# A minibinder against dTDP-4-dehydrorhamnose 3,5-epimerase

The target is bacterial dTDP-4-dehydrorhamnose 3,5-epimerase, an enzyme in the pathway that makes dTDP-L-rhamnose. The site combines a stretch of strand with nearby loops and helices, and the binder is a helical protein of 89 residues. All structures here are computed rather than measured, as is every verdict on whether a mutation strengthens, weakens or maintains binding.

Target sequence: MQVIDQAIPAVKLVIPKRHGDARGWFSETYRADILAAHGVEDRFIQDNQSFSAQQGTVRGLHFQRHPFAQAKLIRVLAGAILDVAVDLRRDSPTYGRHVAVRLDASDGHQLYVPIGFGHGFCTLEPDTMVAYKVAGGVYSPEHDGNLLWNDPDLGIDWPVTEAEAQLSEKDKVAPRFADLPPLF

Starting binder sequence: GRKEEIEELAKMDKEEAYEKMKKIGIKNYNALFDLMYESFKNGEEEEFKAFLKFYKKFRMYNRLWGFIAKAKGEGKKEKAKEIFEEVLK

Here is the predicted structure of the unmutated complex.
């Protein structure tokens, strides 16, 4: 299992090894000991899964406020996504910057998104299934927060326009980065 | 430097400034931030002030907080704050 710092080093690309033969492959998709050796010491306490029928489905950008702030480890079970993490840590030298990484089921790559980041993705294939582990706070609607996915201030190169994207109503009208209070 | 280009962008409305910014080779607001930080680092004070006026015009105060955090990490927090106070009055 490789763990590779991204342009914002707190965000990590995780590459599990696949042990292959004529039947297919086996992979250890989560190793807490290896992740801890690379500074990912979160205790993951909840697993989530989503299914998105249409390509161009956008979910995000989402976070939970303290004390239910979350870290996430994202992988794709079927299909592919552009996975995005936005640094919302106010004292960070990369506050307001982002990481965008392709994840797909065929390579099994994962993205670690620490506490203090807004998270979202855009599906690159139909029938995409995403699974992710959560550390920190469990799902709490009362602490839910959002950030406008296509805010020009963020400069995220999404593979879809607003007209093409399949979005929830909540994600369409999320606050802009300029309007966020101090969060992390 | 890009002082005059930034000053012209600040005369537009926000949507026009975005589109023009891209056309003159500043891909996004991350690139704009990097140019601002470089002007500050290099002591190009008049160019740096042009960026601050741009951010003030468009009320991009969370980006200015990010700049202070970066300057603090490099031991330049007090100089950045002095210039901010002068420009953001």
């Amino acid at each position: 299992m490789q763990v590779i710092d991204q342009a914002i080093p707190a965000v990590k690309l995780v590459i599990p090894k696949r042990h292959g033969d004529a039947r297919g492959w086996f992979s250890e998709t989560y190793r807490a000991d290896i992740l801890a050796a690379h500074g990912v010491e979160d205790r993951f306490i909840q697993d989530n899964q989503s299914f998105s029928a249409q390509q161009g489905t956008v979910r995000g950008l989402h976070f939970q406020r303290h004390p239910f702030a979350q870290a996430k480890l994202i992988r794709v079970l079927a299909g592919a996504i552009l996975d995005v993490a936005v640094d919302l840590r106010r004292d960070s030298p990369t506050y307001g910057r982002h990481v965008a990484v392709r994840l797909d089921a065929s390579d099994g790559h994962q993205l670690y998104v620490p506490i203090g980041f807004g998270h979202g993705f855009c599906t690159l294939e139909p029938d995409t299934m995403v699974a992710y582990k959560v550390a920190g706070g469990v799902y709490s609607p009362e602490h839910d927060g959002n950030l406008l996915w296509n805010d020009p201030d963020l400069g995220i190169d999404w593979p879809v326009t607003e007209a093409e994207a399949q979005l929830s109503e909540k994600d369409k009208v999320a606050p802009r980065f300029a309007d966020l209070p101090p969060l992390f | 430097g890009r002082k005059e280009e930034i000053e012209e962008l600040a005369k537009m409305d926000k949507e026009e400034a975005y589109e023009k910014m891209k056309k003159i080779g500043i891909k996004n607001y991350n690139a704009l931030f990097d140019l601002m930080y470089e002007s500050f680092k290099n002591g190009e004070e008049e160019e740096f002030k042009a960026f601050l006026k741009f951010y003030k015009k468009f009320r991009m105060y969370n980006r200015l907080w990010g700049f202070i955090a970066k300057a603090k990490g490099e031991g330049k927090k007090e100089k950045a704050k002095e210039i901010f106070e002068e420009v953001l009055k």

In the starting model, binder helix 5 meets the target's R90–G96 segment, along with D153, F177 and L180. Binder helices 2 and 3 and the loop between them meet target R97, P152, D153 and G155. Each candidate carries a mutation in the binder and is compared with the parent sequence, meaning the best design so far.

## Along helix 5

What does G73K do to the interface?

Result: Predicted binding is much stronger. The binder's glycine has no stable contact with the target, whereas lysine lies against target P93. The hydrocarbon part of lysine can cover a proline ring, which may contribute to the gain. G73K is carried forward.

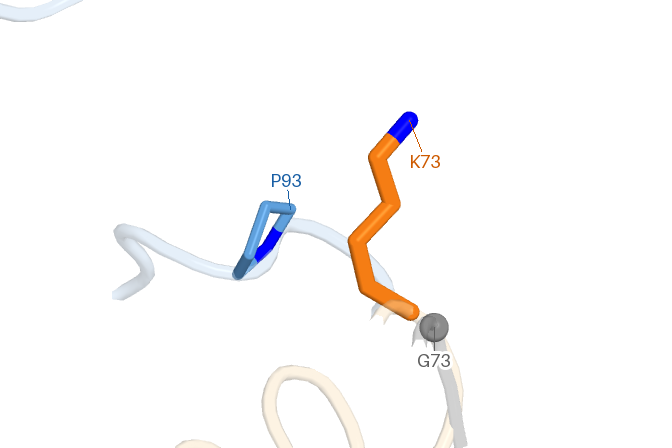
G73K beside target P93, with the old side chain in gray, the new one in orange and target residues in blue. Dashes in these pictures mark polar contacts in a single prediction; only those that persist from model to model count as bonds in the text.

How does R63K, which keeps the positive charge, compare?

Result: Predicted affinity decreases sharply. Binder R63 forms a salt bridge with target D153, hydrogen-bonds to its backbone and rests against target F177, although it also lies near the like charge of target R97. The lysine candidate cannot be placed reliably, which suggests that charge alone does not replace arginine's broad, hydrogen-bonding guanidinium group.

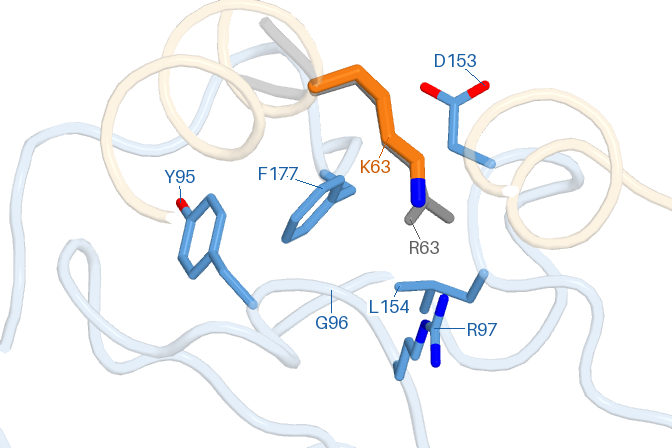
R63K with target G96, R97, D153 and F177.

What happens when Y61K exchanges a ring for a flexible, charged side chain?

Result: The modelled interface improves. Binder Y61 has no consistent target contact, and K61 only grazes target A178, so the contacts do not really explain the gain. Y61K joins G73K in the parent sequence.

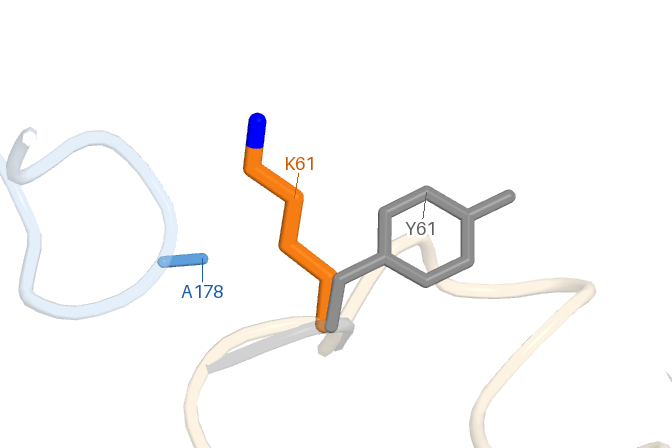
Y61K near target A178.

What is the effect of K73R, a swap between basic residues?

Result: Predicted binding is far weaker. Binder K73 lies against target P93, but the arginine candidate has no dependable modelled position, leaving the cause unclear. Positive charge by itself does not appear to be what this position needs.

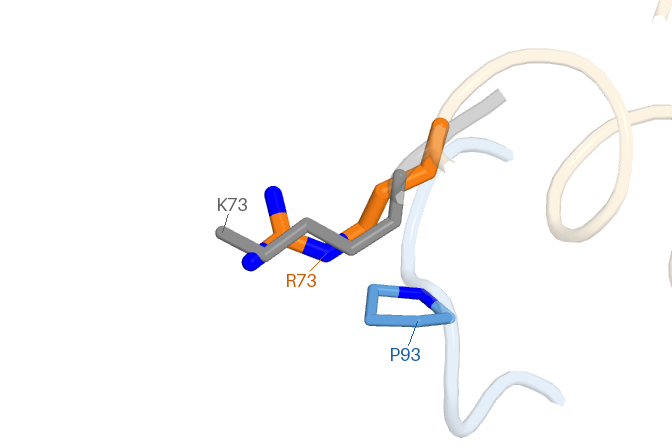
K73R beside target P93.

How does the binder fare with W65K, midway along this contact face?

Result: The modelled interface deteriorates greatly. Binder W65 hydrogen-bonds to the backbone of target R90 and lies against R90 and Y95, while lysine keeps only the Y95 contact. Binder R63 also loses its bond to the target G96 backbone, though binder A69 gains contact with target S92. In this parent sequence, the broad indole ring may help seat the helix.

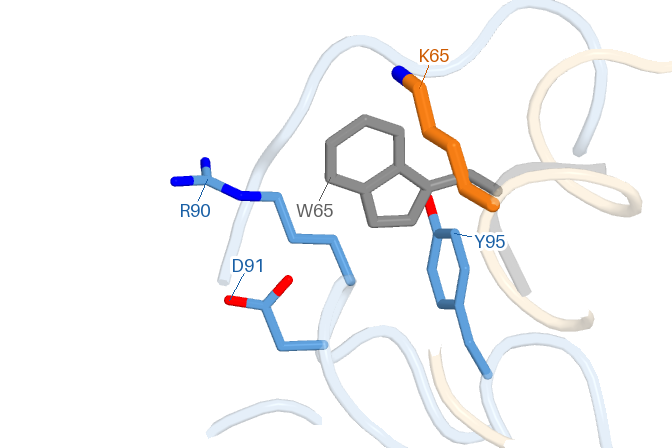
W65K with target R90, D91 and Y95.

What follows when N62L replaces an amide with a nonpolar group of similar size?

Result: Predicted affinity decreases steeply. Binder N62 sits against target Y95 and F177 and hydrogen-bonds to the backbone of F177 and L180. No trustworthy bound arrangement emerges for the leucine candidate, plausibly because its side chain cannot form hydrogen bonds.

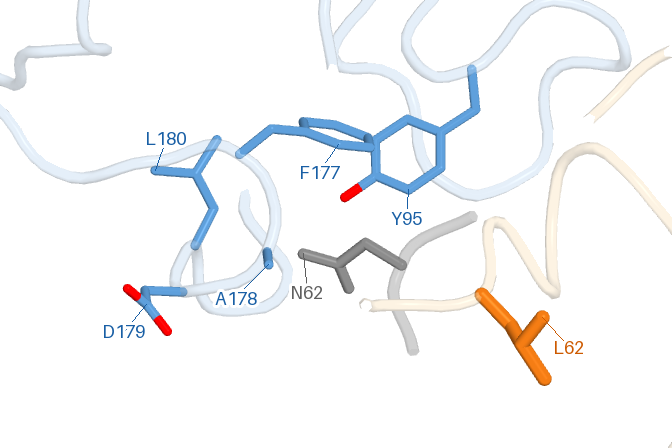
N62L laid onto the parent sequence's pose, with target Y95, F177 and L180.

And what of N62Y, which puts a hydroxyl-bearing ring there?

Result: Predicted binding is much weaker. Tyrosine hydrogen-bonds to target D153 and touches D153, F177 and A178, but gives up asparagine's bonds to the target backbone. Binder R63 and W65 also lose their bonds to the backbone of target G96 and R90, respectively, while binder A69 gains contacts. Together with leucine, this suggests that the position needs a compact group able to bond to the target's main chain.

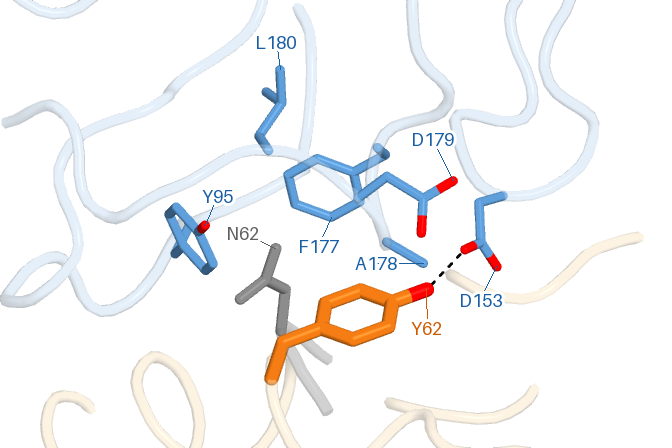
N62Y with target Y95, D153, F177, A178 and L180.

## Around target P152, D153 and A178

What does a larger aromatic ring, Y18W, do in helix 2?

Result: There is a large decrease in predicted affinity. Either ring rests on target P152, and the differences lie elsewhere. Binder N30 loses hydrogen bonds to target R97 and the L154 backbone, and binder N62 loses contact with target Y95, although binder A69 now meets target S92. The bulkier ring may shift how the binder sits.

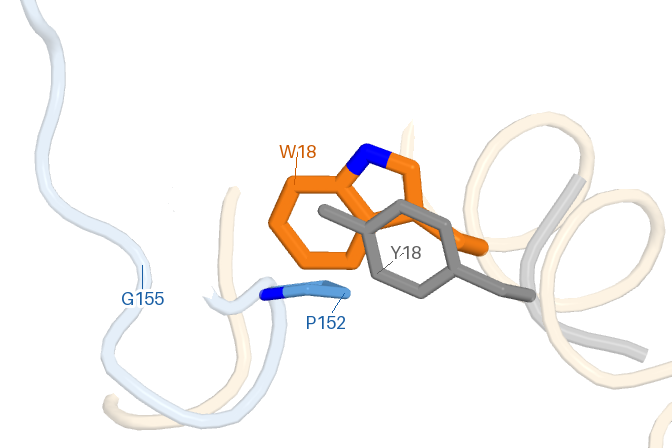
Y18W beside target P152 and G155.

How does the shorter, neutral side chain of R63N behave in helix 5?

Result: The modelled interface deteriorates markedly. Asparagine retains the bond to the target D153 backbone and the contact with F177, and it removes the like charge near target R97. However, the bond to the target G96 backbone disappears, and other contacts rearrange, with binder Y18 moving from target P152 to G155. Arginine's reach and multiple hydrogen-bond donors seem to outweigh any repulsion.

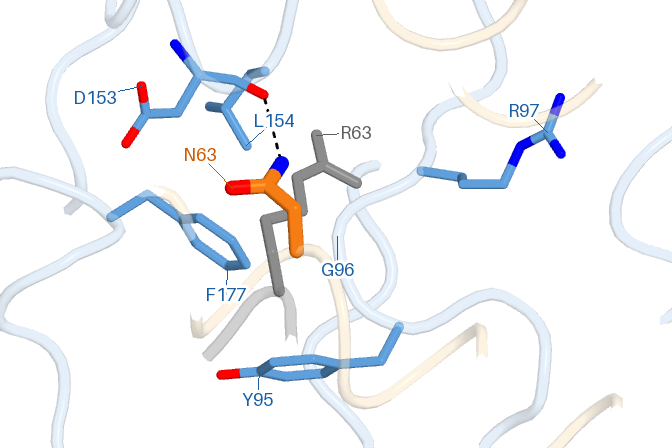
R63N with target G96, R97, D153 and F177.

What does R59P do in the loop leading into helix 5?

Result: Predicted binding becomes far weaker. Binder R59 only brushes target A178, yet the proline candidate cannot be positioned with confidence. So light a contact hardly explains the loss, and proline may instead restrict the loop's backbone unfavorably.

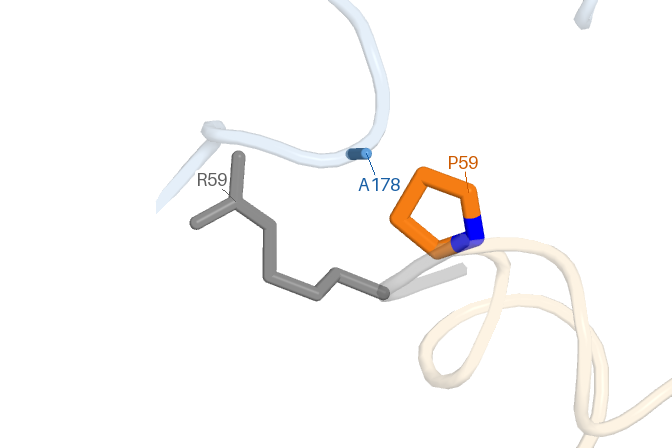
R59P near target A178.

## Opposite target P93

How does an aromatic ring, introduced by K73Y, compare with lysine?

Result: Predicted affinity increases. Both side chains contact target P93, but flat aromatic rings often stack well against proline, which may give tyrosine the better fit. The mutation is kept, making the parent sequence Y61K/G73Y relative to the start.

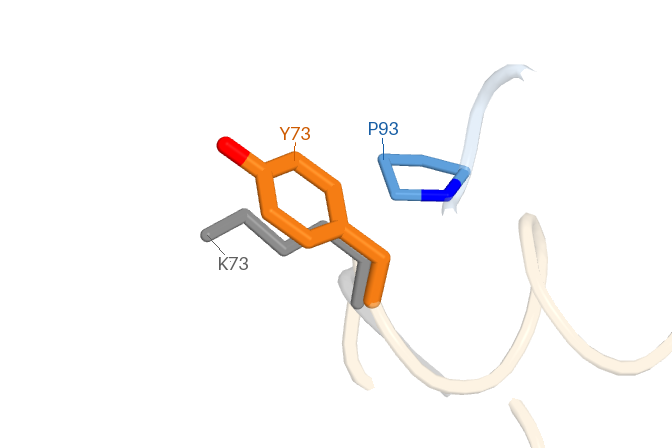
K73Y beside target P93.

What happens with Y73M, which offers a flexible, nonpolar side chain?

Result: The modelled interface deteriorates substantially. Methionine still reaches target P93, and binder A69 gains contact with target S92. However, binder N28 leaves target G155, and binder N30 loses its hydrogen bond to target R97. Simply touching the proline appears insufficient, and the shape of that contact may matter.

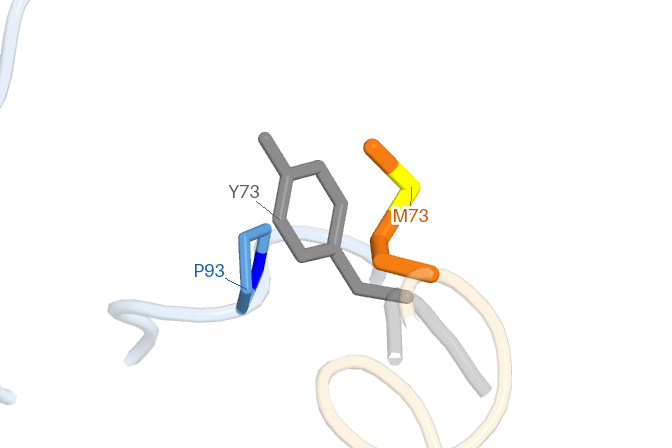
Y73M beside target P93.

## Along the target's R90–R97 segment

What does N30W, a much bulkier residue in helix 3, change?

Result: Predicted binding is much weaker. Binder N30 lies against target R97 and hydrogen-bonds to both R97 and the L154 backbone. Tryptophan keeps the L154 bond and covers target G96 and R97, but lacks the bond to R97. Binder R63 also loses its bond to the target G96 backbone, and binder N28 its contact with target G155, so the ring may be crowding its neighbors.

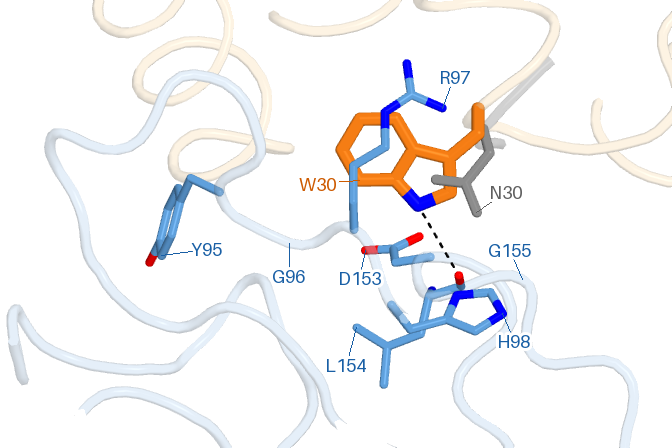
N30W with target G96, R97, L154 and G155.

How does N30Y fare at the same position?

Result: Predicted affinity decreases greatly. The tyrosine candidate yields no reliable complex, so its contacts cannot be compared with asparagine's bonds to target R97 and L154. Both aromatic results are consistent with a spot suited to a small polar side chain.

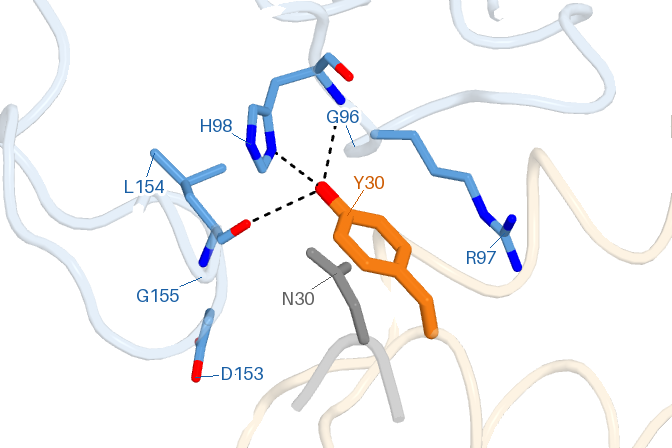
N30Y with target G96, R97, L154 and G155.

What does an uncharged ring, R63F, do in helix 5?

Result: The modelled interface deteriorates severely. Phenylalanine could in principle lie against target F177, but its side chain cannot reproduce arginine's salt bridge to target D153 or its bonds to the G96 and D153 backbone. The candidate's placement is uncertain, so that explanation remains an inference.

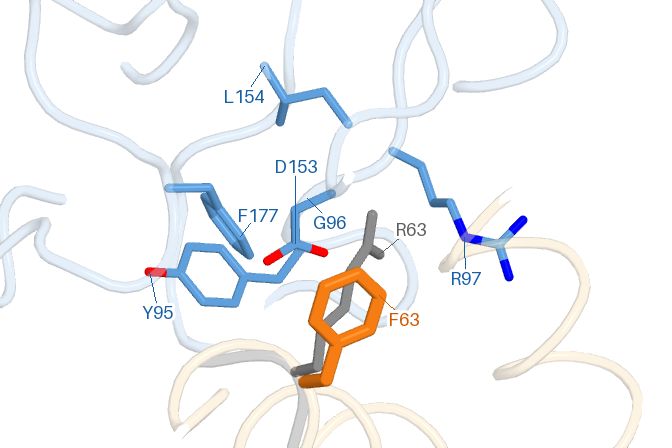
R63F laid onto the parent sequence's pose, with target G96, R97, D153 and F177.

What does W65K do now that the parent sequence carries Y73?

Result: Predicted binding is essentially unchanged. Lysine only skims target R90 and Y95, whereas tryptophan rests on both and bonds to the R90 backbone. The same mutation is very costly alongside binder K73, so Y73 may make the helix less dependent on W65, though the contacts do not establish this. The parent sequence keeps W65.

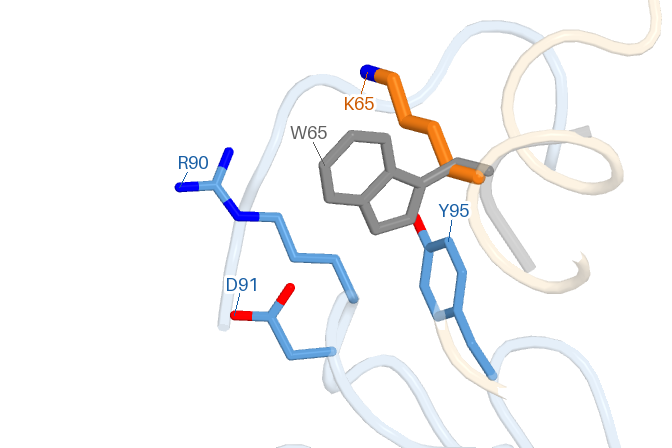
W65K in the Y73 binder, with target R90, D91 and Y95.

What is the effect of D34E, which lengthens an acidic side chain in helix 3?

Result: Predicted affinity decreases sharply. Both aspartate and glutamate form a salt bridge with target R97, so the contacts leave the difference unexplained. The extra methylene may impose a less favorable geometry, and D34 stays.

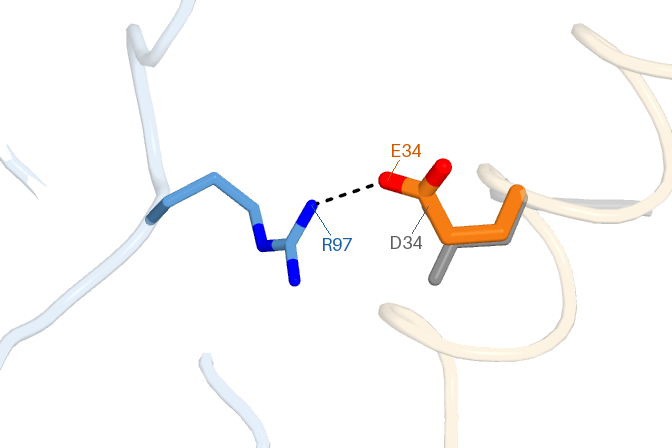
D34E beside target R97.

## What this target wants from a binder

The best design overall is Y61K/G73Y. Its interface is modelled with confidence, and its predicted binding is much stronger than that of the start.

Its sequence is: GRKEEIEELAKMDKEEAYEKMKKIGIKNYNALFDLMYESFKNGEEEEFKAFLKFYKKFRMKNRLWGFIAKAKYEGKKEKAKEIFEEVLK

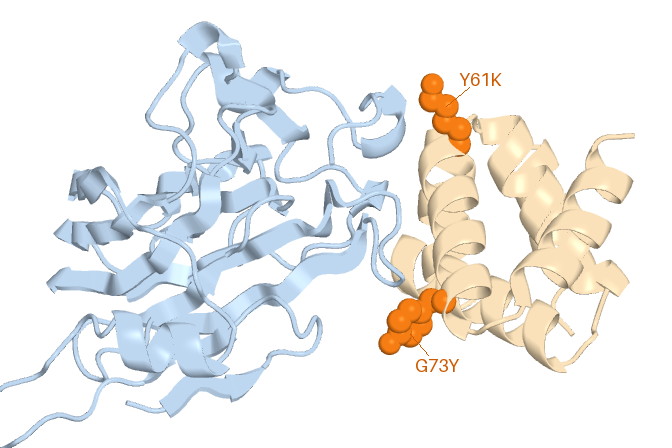
The whole Y61K/G73Y complex, with the target in pale blue, the binder in pale orange and the mutated side chains as orange spheres.

The predictions favor a closely fitted polar core. In helix 5, this means arginine at binder position 63, linking target G96 and D153, and asparagine at 62, bonding to the backbone of target F177 and L180. In helix 3, it means asparagine at 30 for target R97 and L154, and the short acid aspartate at 34 for the salt bridge to R97.

Around that core, the models prefer tyrosines against the target's prolines, with binder Y18 on P152 and binder Y73 on P93. Lysine is favored over tyrosine at binder position 61, despite little contact. Tryptophan at 65 suits target R90 and Y95, although its advantage over lysine depends on the rest of the binder.

The predictions argue against aromatic rings at binder positions 30 and 62, leucine at 62, a larger ring at 18, proline at 59, arginine or methionine at 73, and every tested replacement of R63. Even mutations that preserve charge can greatly weaken predicted binding, so side-chain length and hydrogen-bond geometry deserve as much attention as chemical class.